Client: My target is a TonB C-terminal domain-containing protein from Methylobacteriaceae. Where does my nanobody sit on it?

Target: MFLTPAGASAQTRVTPEVREWLSALVAKVATAVKVTRPTPGKRRPVVVEVRVVVAADGTLRDVSVERGSGSRRTDESALAAVMAAAPFGPPPKELLARDGTADLSFPMELAHRR

Starting nanobody: EVQLVESGGGLVQPGGSLRLSCAASGFTVSRNDVGWFRQAPGQEREFVALIWSVRGLTDYSDSAKGRFTISRDNAKNTVYLQMNSLKPEDTGVYFCAARAVLTMDPGDSAFDYWGQGTQVTVSS

The predicted pose of the binder on its target:
Amino acid sequence: MFLTPAGASAQTRVTPEVREWLSALVAKVATAVKVTRPTPGKRRPVVVEVRVVVAADGTLRDVSVERGSGSRRTDESALAAVMAAAPFGPPPKELLARDGTADLSFPMELAHRR
Amino acid sequence: EVQLVESGGGLVQPGGSLRLSCAASGFTVSRNDVGWFRQAPGQEREFVALIWSVRGLTDYSDSAKGRFTISRDNAKNTVYLQMNSLKPEDTGVYFCAARAVLTMDPGDSAFDYWGQGTQVTVSS
Repeated sequence: MFLTPAGASAQTRVTPEVREWLSALVAKVATAVKVTRPTPGKRRPVVVEVRVVVAADGTLRDVSVERGSGSRRTDESALAAVMAAAPFGPPPKELLARDGTADLSFPMELAHRR
Repeated sequence: EVQLVESGGGLVQPGGSLRLSCAASGFTVSRNDVGWFRQAPGQEREFVALIWSVRGLTDYSDSAKGRFTISRDNAKNTVYLQMNSLKPEDTGVYFCAARAVLTMDPGDSAFDYWGQGTQVTVSS
């Protein structure tokens, strides 16, 4: 029996291992985004929230759009960037669920296409 | 349209406690990174604490570790900073800040939205 309200969770403090793994993920995703269409000049950020499922061995098991940008093309570019950035390396144990996967949702910034 | 409103600042003796609140409107605190910065007169604004949208992970500056706790209440769309064992060095204006994208940069230039600040004064 547990009495914790829905949405309540223990706050997990970032460990050095989590920081390193997330830093690597962010860097890989950022690099993959730049390959698609770097555009110099003034830009309004477009955000796509993605959900990624990473296996214990670091392979990408699933990627999906959690909240779209309003543009199907932009959303598809976000998914393609995540797939191109894989694999991500083994997630630290702090991020693994009981099924051995890291299930993460995060916002990605993409450049507007002209 | 994004608005961050800090409250809970005040005057407290060394060793005392304060809880700061950051009420957000125009965005959802659970979908964004939300953090706290502080600035003493004549000093640069410095990072204090952050709660990531990713898994609600938390991070702290060296000076905040062990004394401060960041948390959020999604139903109230509010982020808190519980400050315990306060020292005169903690005196300053505390700002709530938010960003919509995942980055590991703790610097204030990585944050897009800022509150007006709330004063915390720890008397020596």

Consultant: The site spans a helical face, neighbouring strands and a loop near the N-terminus. All structures and outcomes here are computed, not measured. Numbering runs sequentially along each chain, with no antibody scheme, and residues are the binder's unless marked as the target's. Each step is compared with the best design so far, the reference.

Client: What about Arg31 to His in CDR1 with Leu102 to Val in CDR3?

Consultant: The pair ranks far worse, with no reliable pose. In the reference, Arg31 lies against target Arg67, while Leu102 touches target Val26 and Phe106 and hydrogen-bonds, backbone to backbone, with target Pro107. Valine may be too short for that hydrophobic patch, but either edit could be responsible.

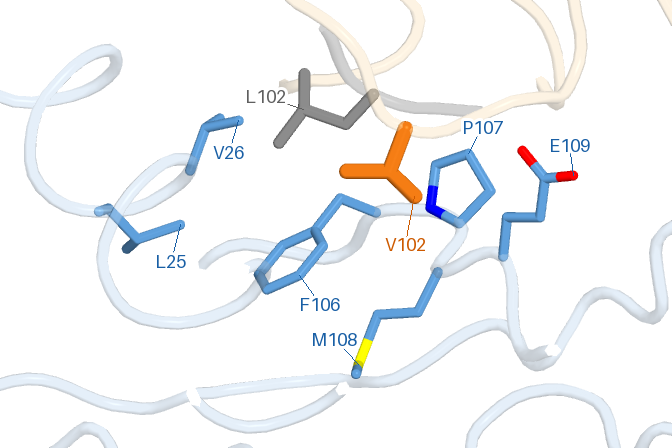
Leu102 to Val overlaid on the reference pose, old side chain gray and new orange, with target Leu25, Val26, Phe106 and Pro107 in blue. Dashes in these pictures mark polar contacts in a single prediction; some don't hold up in repeat predictions, and the text doesn't count them.

Client: And Leu57 to Ser in CDR2?

Consultant: It is predicted to be strongly deleterious. Leu57 nestles against target Thr12, Val14 and Leu95. The variant has no dependable placement, probably because small, polar serine cannot replace that packing.

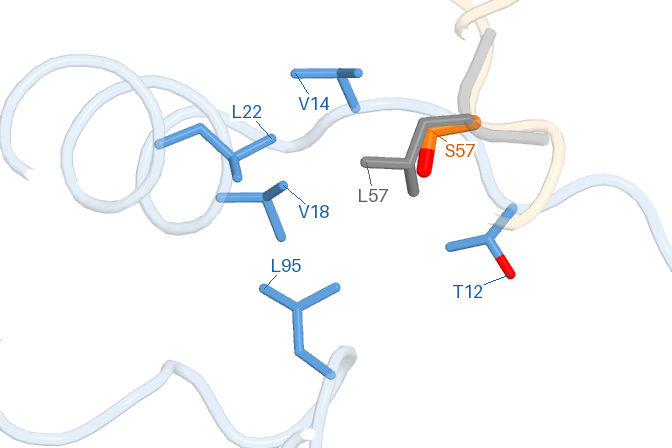
Leu57 to Ser overlaid on the reference pose, near target Thr12, Val14 and Leu95.

Client: Arg31 to Ser, with Phe111 to Met in CDR3?

Consultant: This underperforms badly in silico, leaving the pose uncertain. Serine lacks arginine's reach toward the target strands. Phe111 has no stable target contact but might support its own loop, so the cause is unresolved.

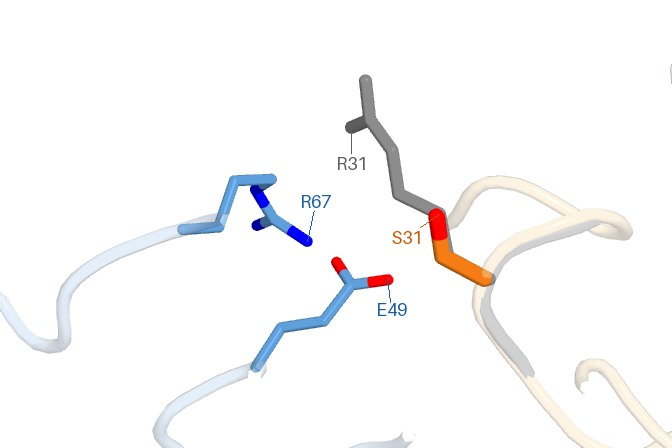
Arg31 to Ser overlaid on the reference pose, near target Glu49 and Arg67.

Client: How does Val101 to Arg fare in CDR3?

Consultant: The modelled interface improves, making this the reference. Both side chains rest against target Glu109, and Leu102 gains contact with target Val29. A positive charge plausibly suits the acidic neighbour, although no salt bridge appears in this model.

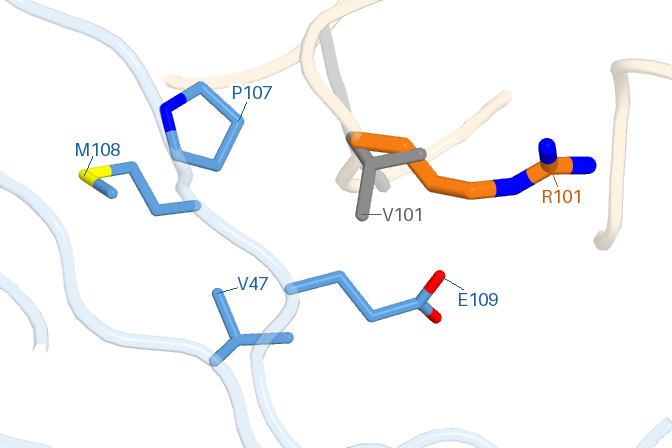
Val101 to Arg beside target Val47, Pro107 and Glu109.

Client: Pro106 to Thr, further along that loop?

Consultant: It ranks better and is carried forward. Neither residue steadily touches the target, but Arg101 now forms a salt bridge with target Glu109, while Leu102 loses target Val29. Removing proline's backbone constraint may let the loop settle differently.

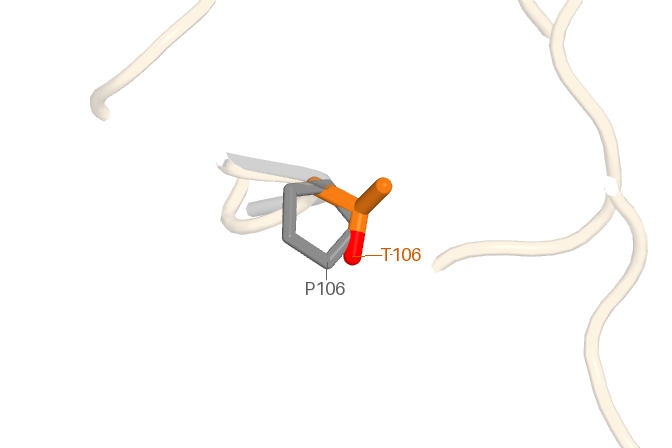
Pro106 to Thr, with no target residue close enough to draw.

Client: What of Arg55 to Tyr with Asp59 to Arg, both in CDR2?

Consultant: They rank far worse and yield no trustworthy pose. Arg55 normally lies along target Leu95 and Leu104, hydrogen-bonding to the former's backbone, and Asp59 pairs with target Arg19. Reversing that charge probably brings repulsion, though the edits' effects cannot be separated.

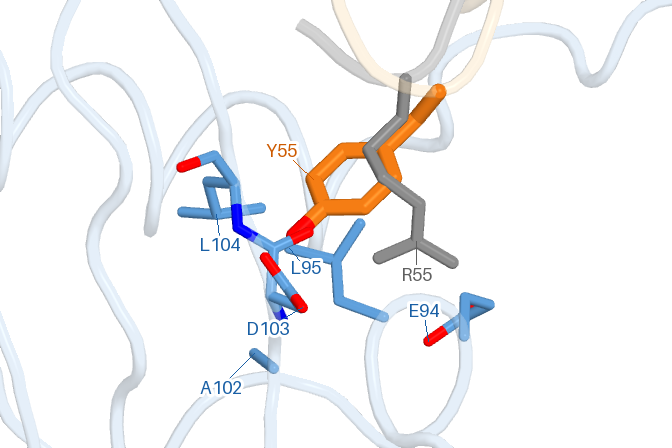
Arg55 to Tyr overlaid on the reference pose, near target Glu94, Leu95 and Leu104.

Client: Asp108 to Pro in CDR3?

Consultant: That is predicted to be neutral, so the reference stays. Neither side chain makes lasting target contact, which may explain the tolerance.

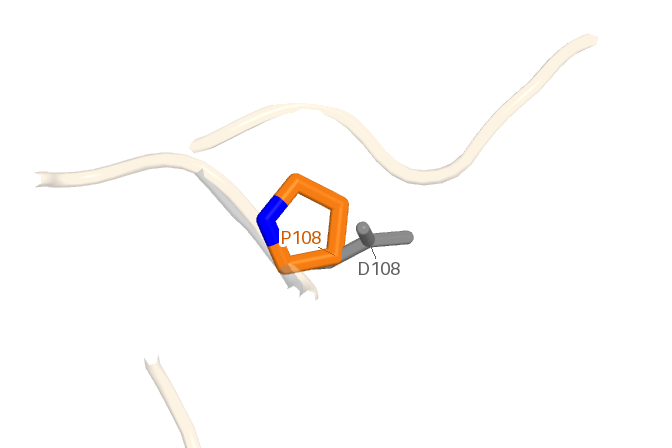
Asp108 to Pro, with no target residue within drawing range.

Client: Thr58 to Arg in CDR2, together with Arg101 to His?

Consultant: The modelled interface deteriorates sharply. Position 58 keeps its contact with target Gln11 and its backbone hydrogen bonds to target Thr12 and Val14. Histidine, shorter and mostly uncharged, trades the salt bridge to target Glu109 for a hydrogen bond. That is a plausible cost, but it isn't isolated.

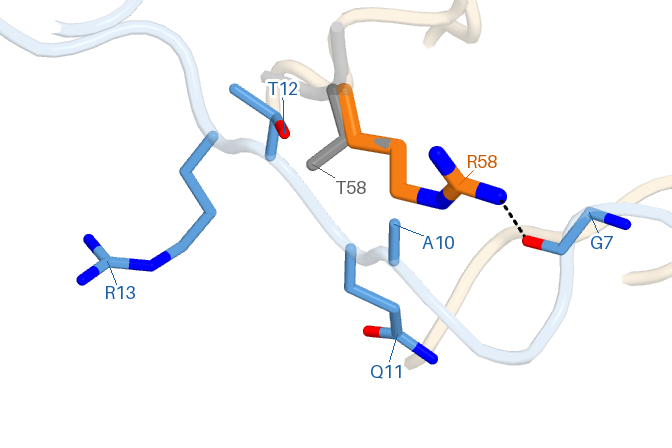
Thr58 to Arg beside target Gln11, Thr12 and Arg13.

Client: Trp52 to Tyr in CDR2, with Thr103 to Ser in CDR3?

Consultant: This outperforms the reference in silico and replaces it. Position 52 still meets target Val14, and 103 still grazes target Val26. Elsewhere, Arg31, Leu57 and Met104 gain contacts with target Arg67, Leu95 and Val14 respectively, while Ala100 loses its packing against target Val47. Smaller side chains may let neighbours sit closer, though this step credits neither edit alone.

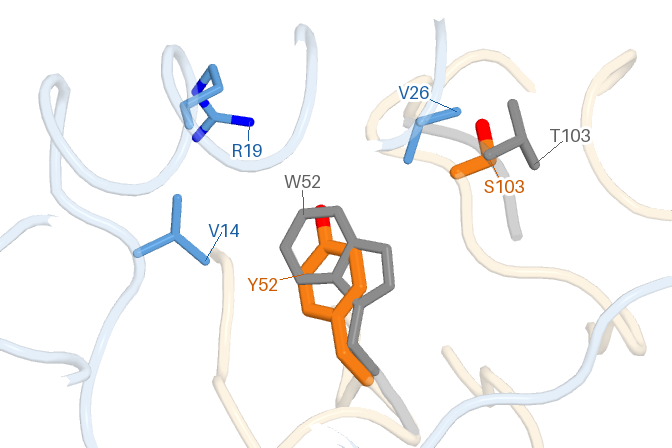
Trp52 to Tyr and Thr103 to Ser, with target Val14, Arg19 and Val26.

Client: What happens with Tyr52 to Arg?

Consultant: It ranks worse. The ring's contact with target Val14 gives way to a positive charge near target Arg19, probably a repulsive pairing. Met104 also exchanges target Val14 for target Val26.

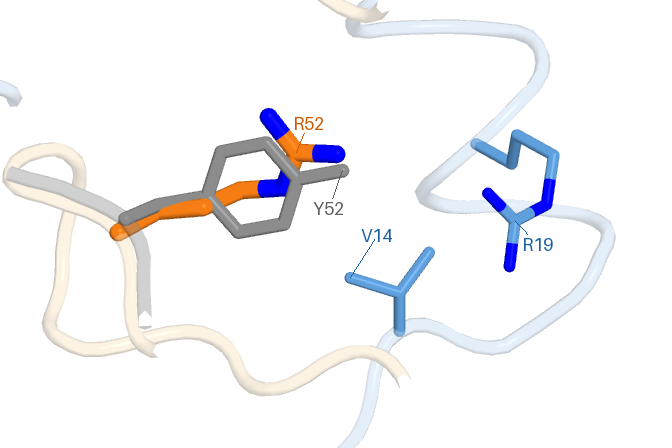
Tyr52 to Arg beside target Val14 and Arg19.

Client: Met104 to Glu in CDR3?

Consultant: That is predicted to be highly deleterious. Methionine spans target Val14, Arg19, Leu22 and Ser23; glutamate keeps only the serine, although Leu102 picks up target Leu25. This largely nonpolar stretch seems to suit a flexible hydrophobic chain better than a charge that prefers water.

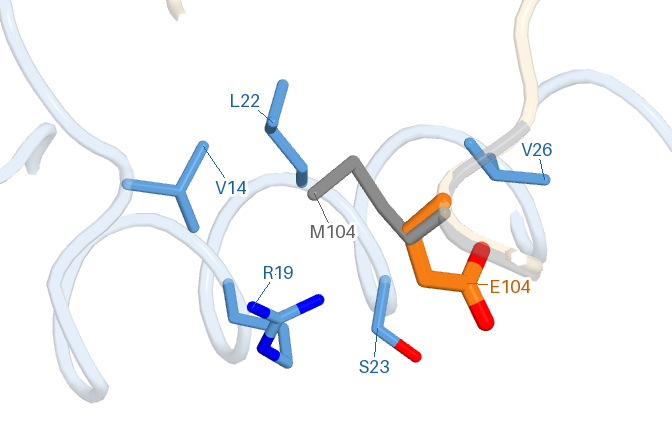
Met104 to Glu among target Val14, Arg19, Leu22 and Ser23.

Client: And next door, Ser103 to Phe?

Consultant: The modelled interface deteriorates greatly. Serine brushes target Val26, whereas phenylalanine finds no steady partner. Leu57 loses target Leu95 and Met104 loses target Val14, suggesting that the bulky ring disturbs the wider fit.

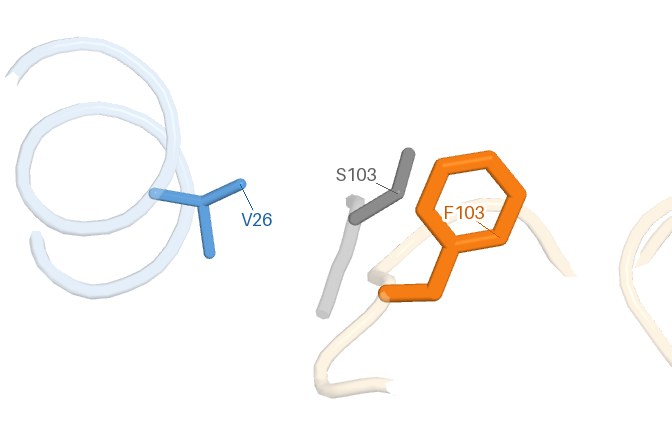
Ser103 to Phe near target Val26.

Client: How about Arg101 to Gly?

Consultant: It underperforms in silico. Glycine only skims target Pro107 and Glu109, giving up the packing and salt bridge with the latter. That supports the value of a long, positive side chain here.

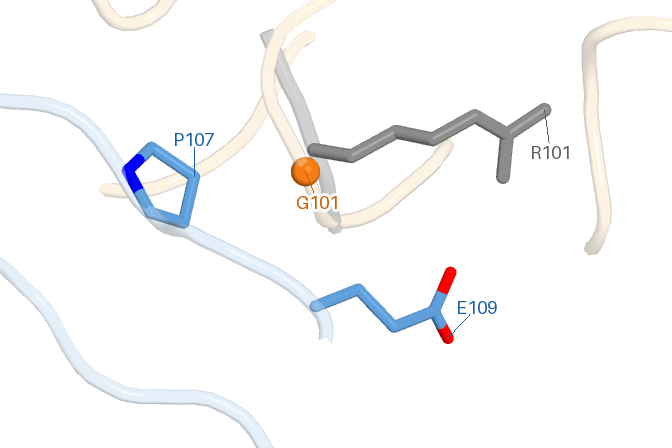
Arg101 to Gly beside target Pro107 and Glu109.

Client: Tyr52 to Phe, with Ala100 to Asp in CDR3?

Consultant: Together they rank worse. Phe52 still touches target Val14, and Asp100 presses against target Val47, which alanine hardly reaches. Arg31 and Asp59 lose packing with target Arg67 and Val14 respectively. The cost could be the missing hydroxyl, a charge against valine, or both.

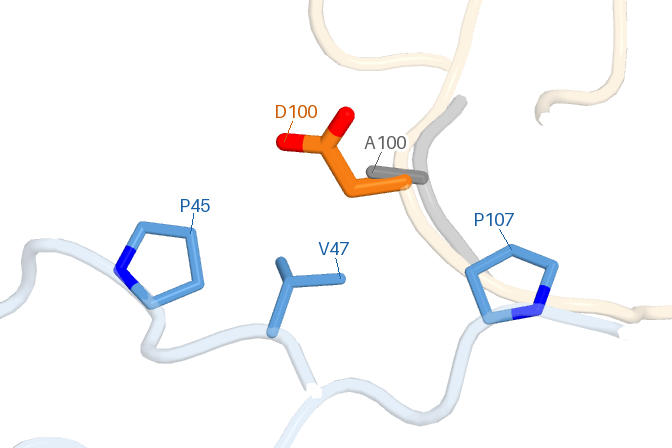
Ala100 to Asp near target Pro45, Val47 and Pro107.

Client: Asn32 to Gln in CDR1, with Gly56 to Glu in CDR2?

Consultant: The combination is predicted to be deleterious. Position 32 loses a faint contact with target Pro107, while 56 stays lightly against target Gln11 and Thr12 and now grazes target Ser9. These marginal contacts don't explain the result.

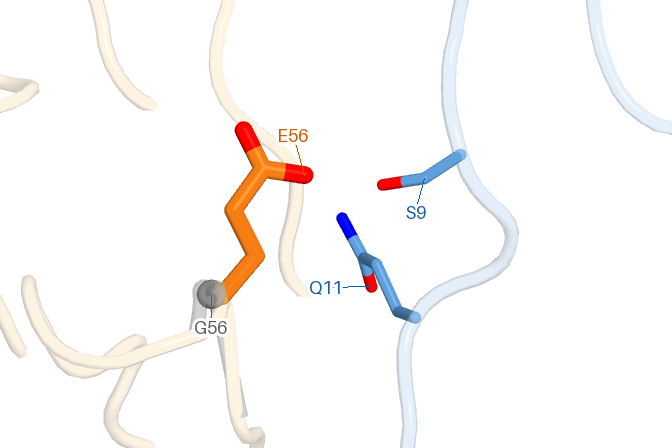
Gly56 to Glu near target Ser9 and Gln11.

Client: What does Tyr52 to Trp do alone?

Consultant: The modelled interface deteriorates. Tryptophan still meets target Val14, but Leu57 and Met104 both lose that residue, and Met104 also loses target Arg19. With Ser103 unchanged, this isolates a preference for tyrosine, perhaps because the larger ring crowds its neighbours.

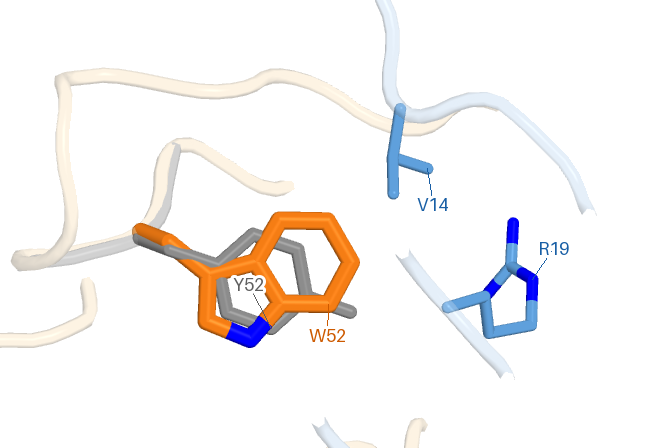
Tyr52 to Trp beside target Val14 and Arg19.

Client: Ala100 to Leu?

Consultant: It ranks about the same and isn't kept. Leucine reaches target Val47 and Ser53 gains target Pro107, while Arg31 loses its packing against target Arg67. There seems to be room here, but no net reward for filling it.

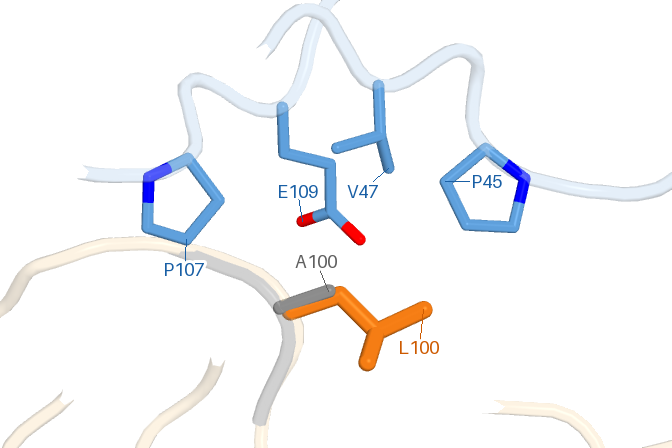
Ala100 to Leu near target Pro45, Val47, Pro107 and Glu109.

Client: Asp59 to Leu with Met104 to Trp?

Consultant: This underperforms severely in silico, and no credible pose emerges. Leucine cannot form aspartate's salt bridge to target Arg19, and rigid tryptophan may not fit where methionine lies along the target helix. Either could account for it.

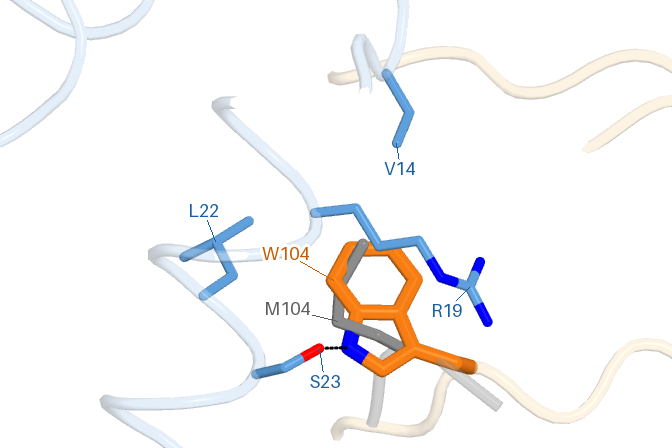
Met104 to Trp among target Val14, Arg19, Leu22 and Ser23.

Client: And Asp59 to Gln with Met104 to Trp?

Consultant: That also ranks far worse, again without a reliable pose. Polar glutamine doesn't rescue the pair, but both variants remove the charge and add tryptophan, so the causes remain entangled.

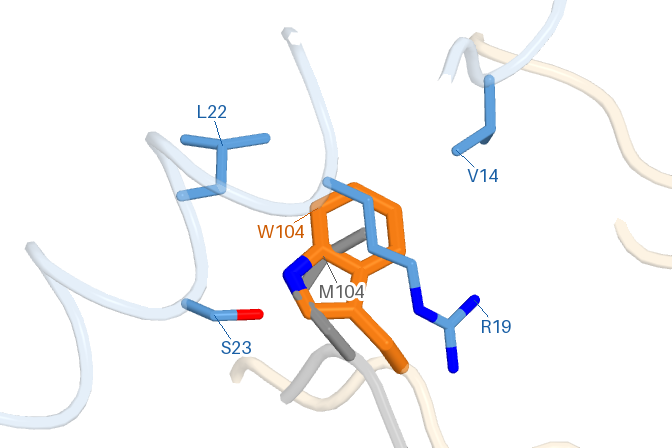
Met104 to Trp in this pairing, with target Val14, Arg19, Leu22 and Ser23.

Client: Which design ranks best overall?

Consultant: The one carrying Trp52 to Tyr, Val101 to Arg, Thr103 to Ser and Pro106 to Thr. It ranks far better than the start, with a confidently predicted interface.

Final nanobody: EVQLVESGGGLVQPGGSLRLSCAASGFTVSRNDVGWFRQAPGQEREFVALIYSVRGLTDYSDSAKGRFTISRDNAKNTVYLQMNSLKPEDTGVYFCAARARLSMDTGDSAFDYWGQGTQVTVSS

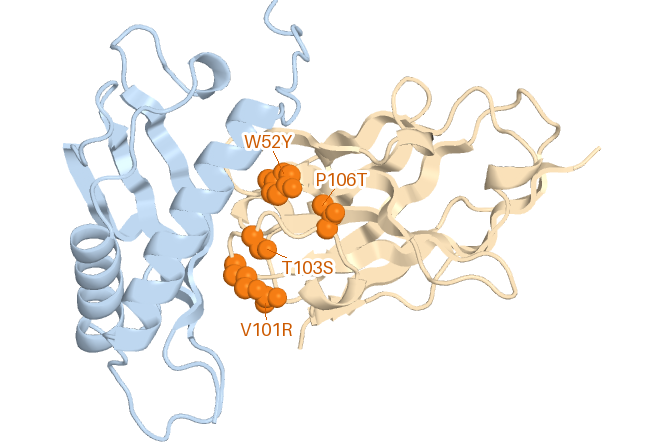
The final complex, target pale blue and binder pale orange, with side chains that differ from the start as orange spheres.

Client: So what does this target want from a binder?

Consultant: The predictions favor hydrophobic packing flanked by matched charges. Leu57 covers target Val14 and Leu95, flexible Met104 follows the helix, and Tyr52 suits its place beside target Val14 better than tryptophan or arginine. Arg101 supplies a positive partner for target Glu109, apparently helped by threonine replacing proline at 106.

The models also favor keeping hydrophobic Leu102 against target Val26 and Phe106, acidic Asp59 opposite target Arg19, Arg55 on target Leu95, and Arg31, which pairs with target Glu49 in the final complex, though these are only ever edited in pairs. Backbone hydrogen bonds from positions 58 and 102 hold both CDRs to the target.

The predictions argue against a small polar residue at 57, positive charge at 52, glutamate at 104, a bulky ring at 103 and removing the side chain at 101.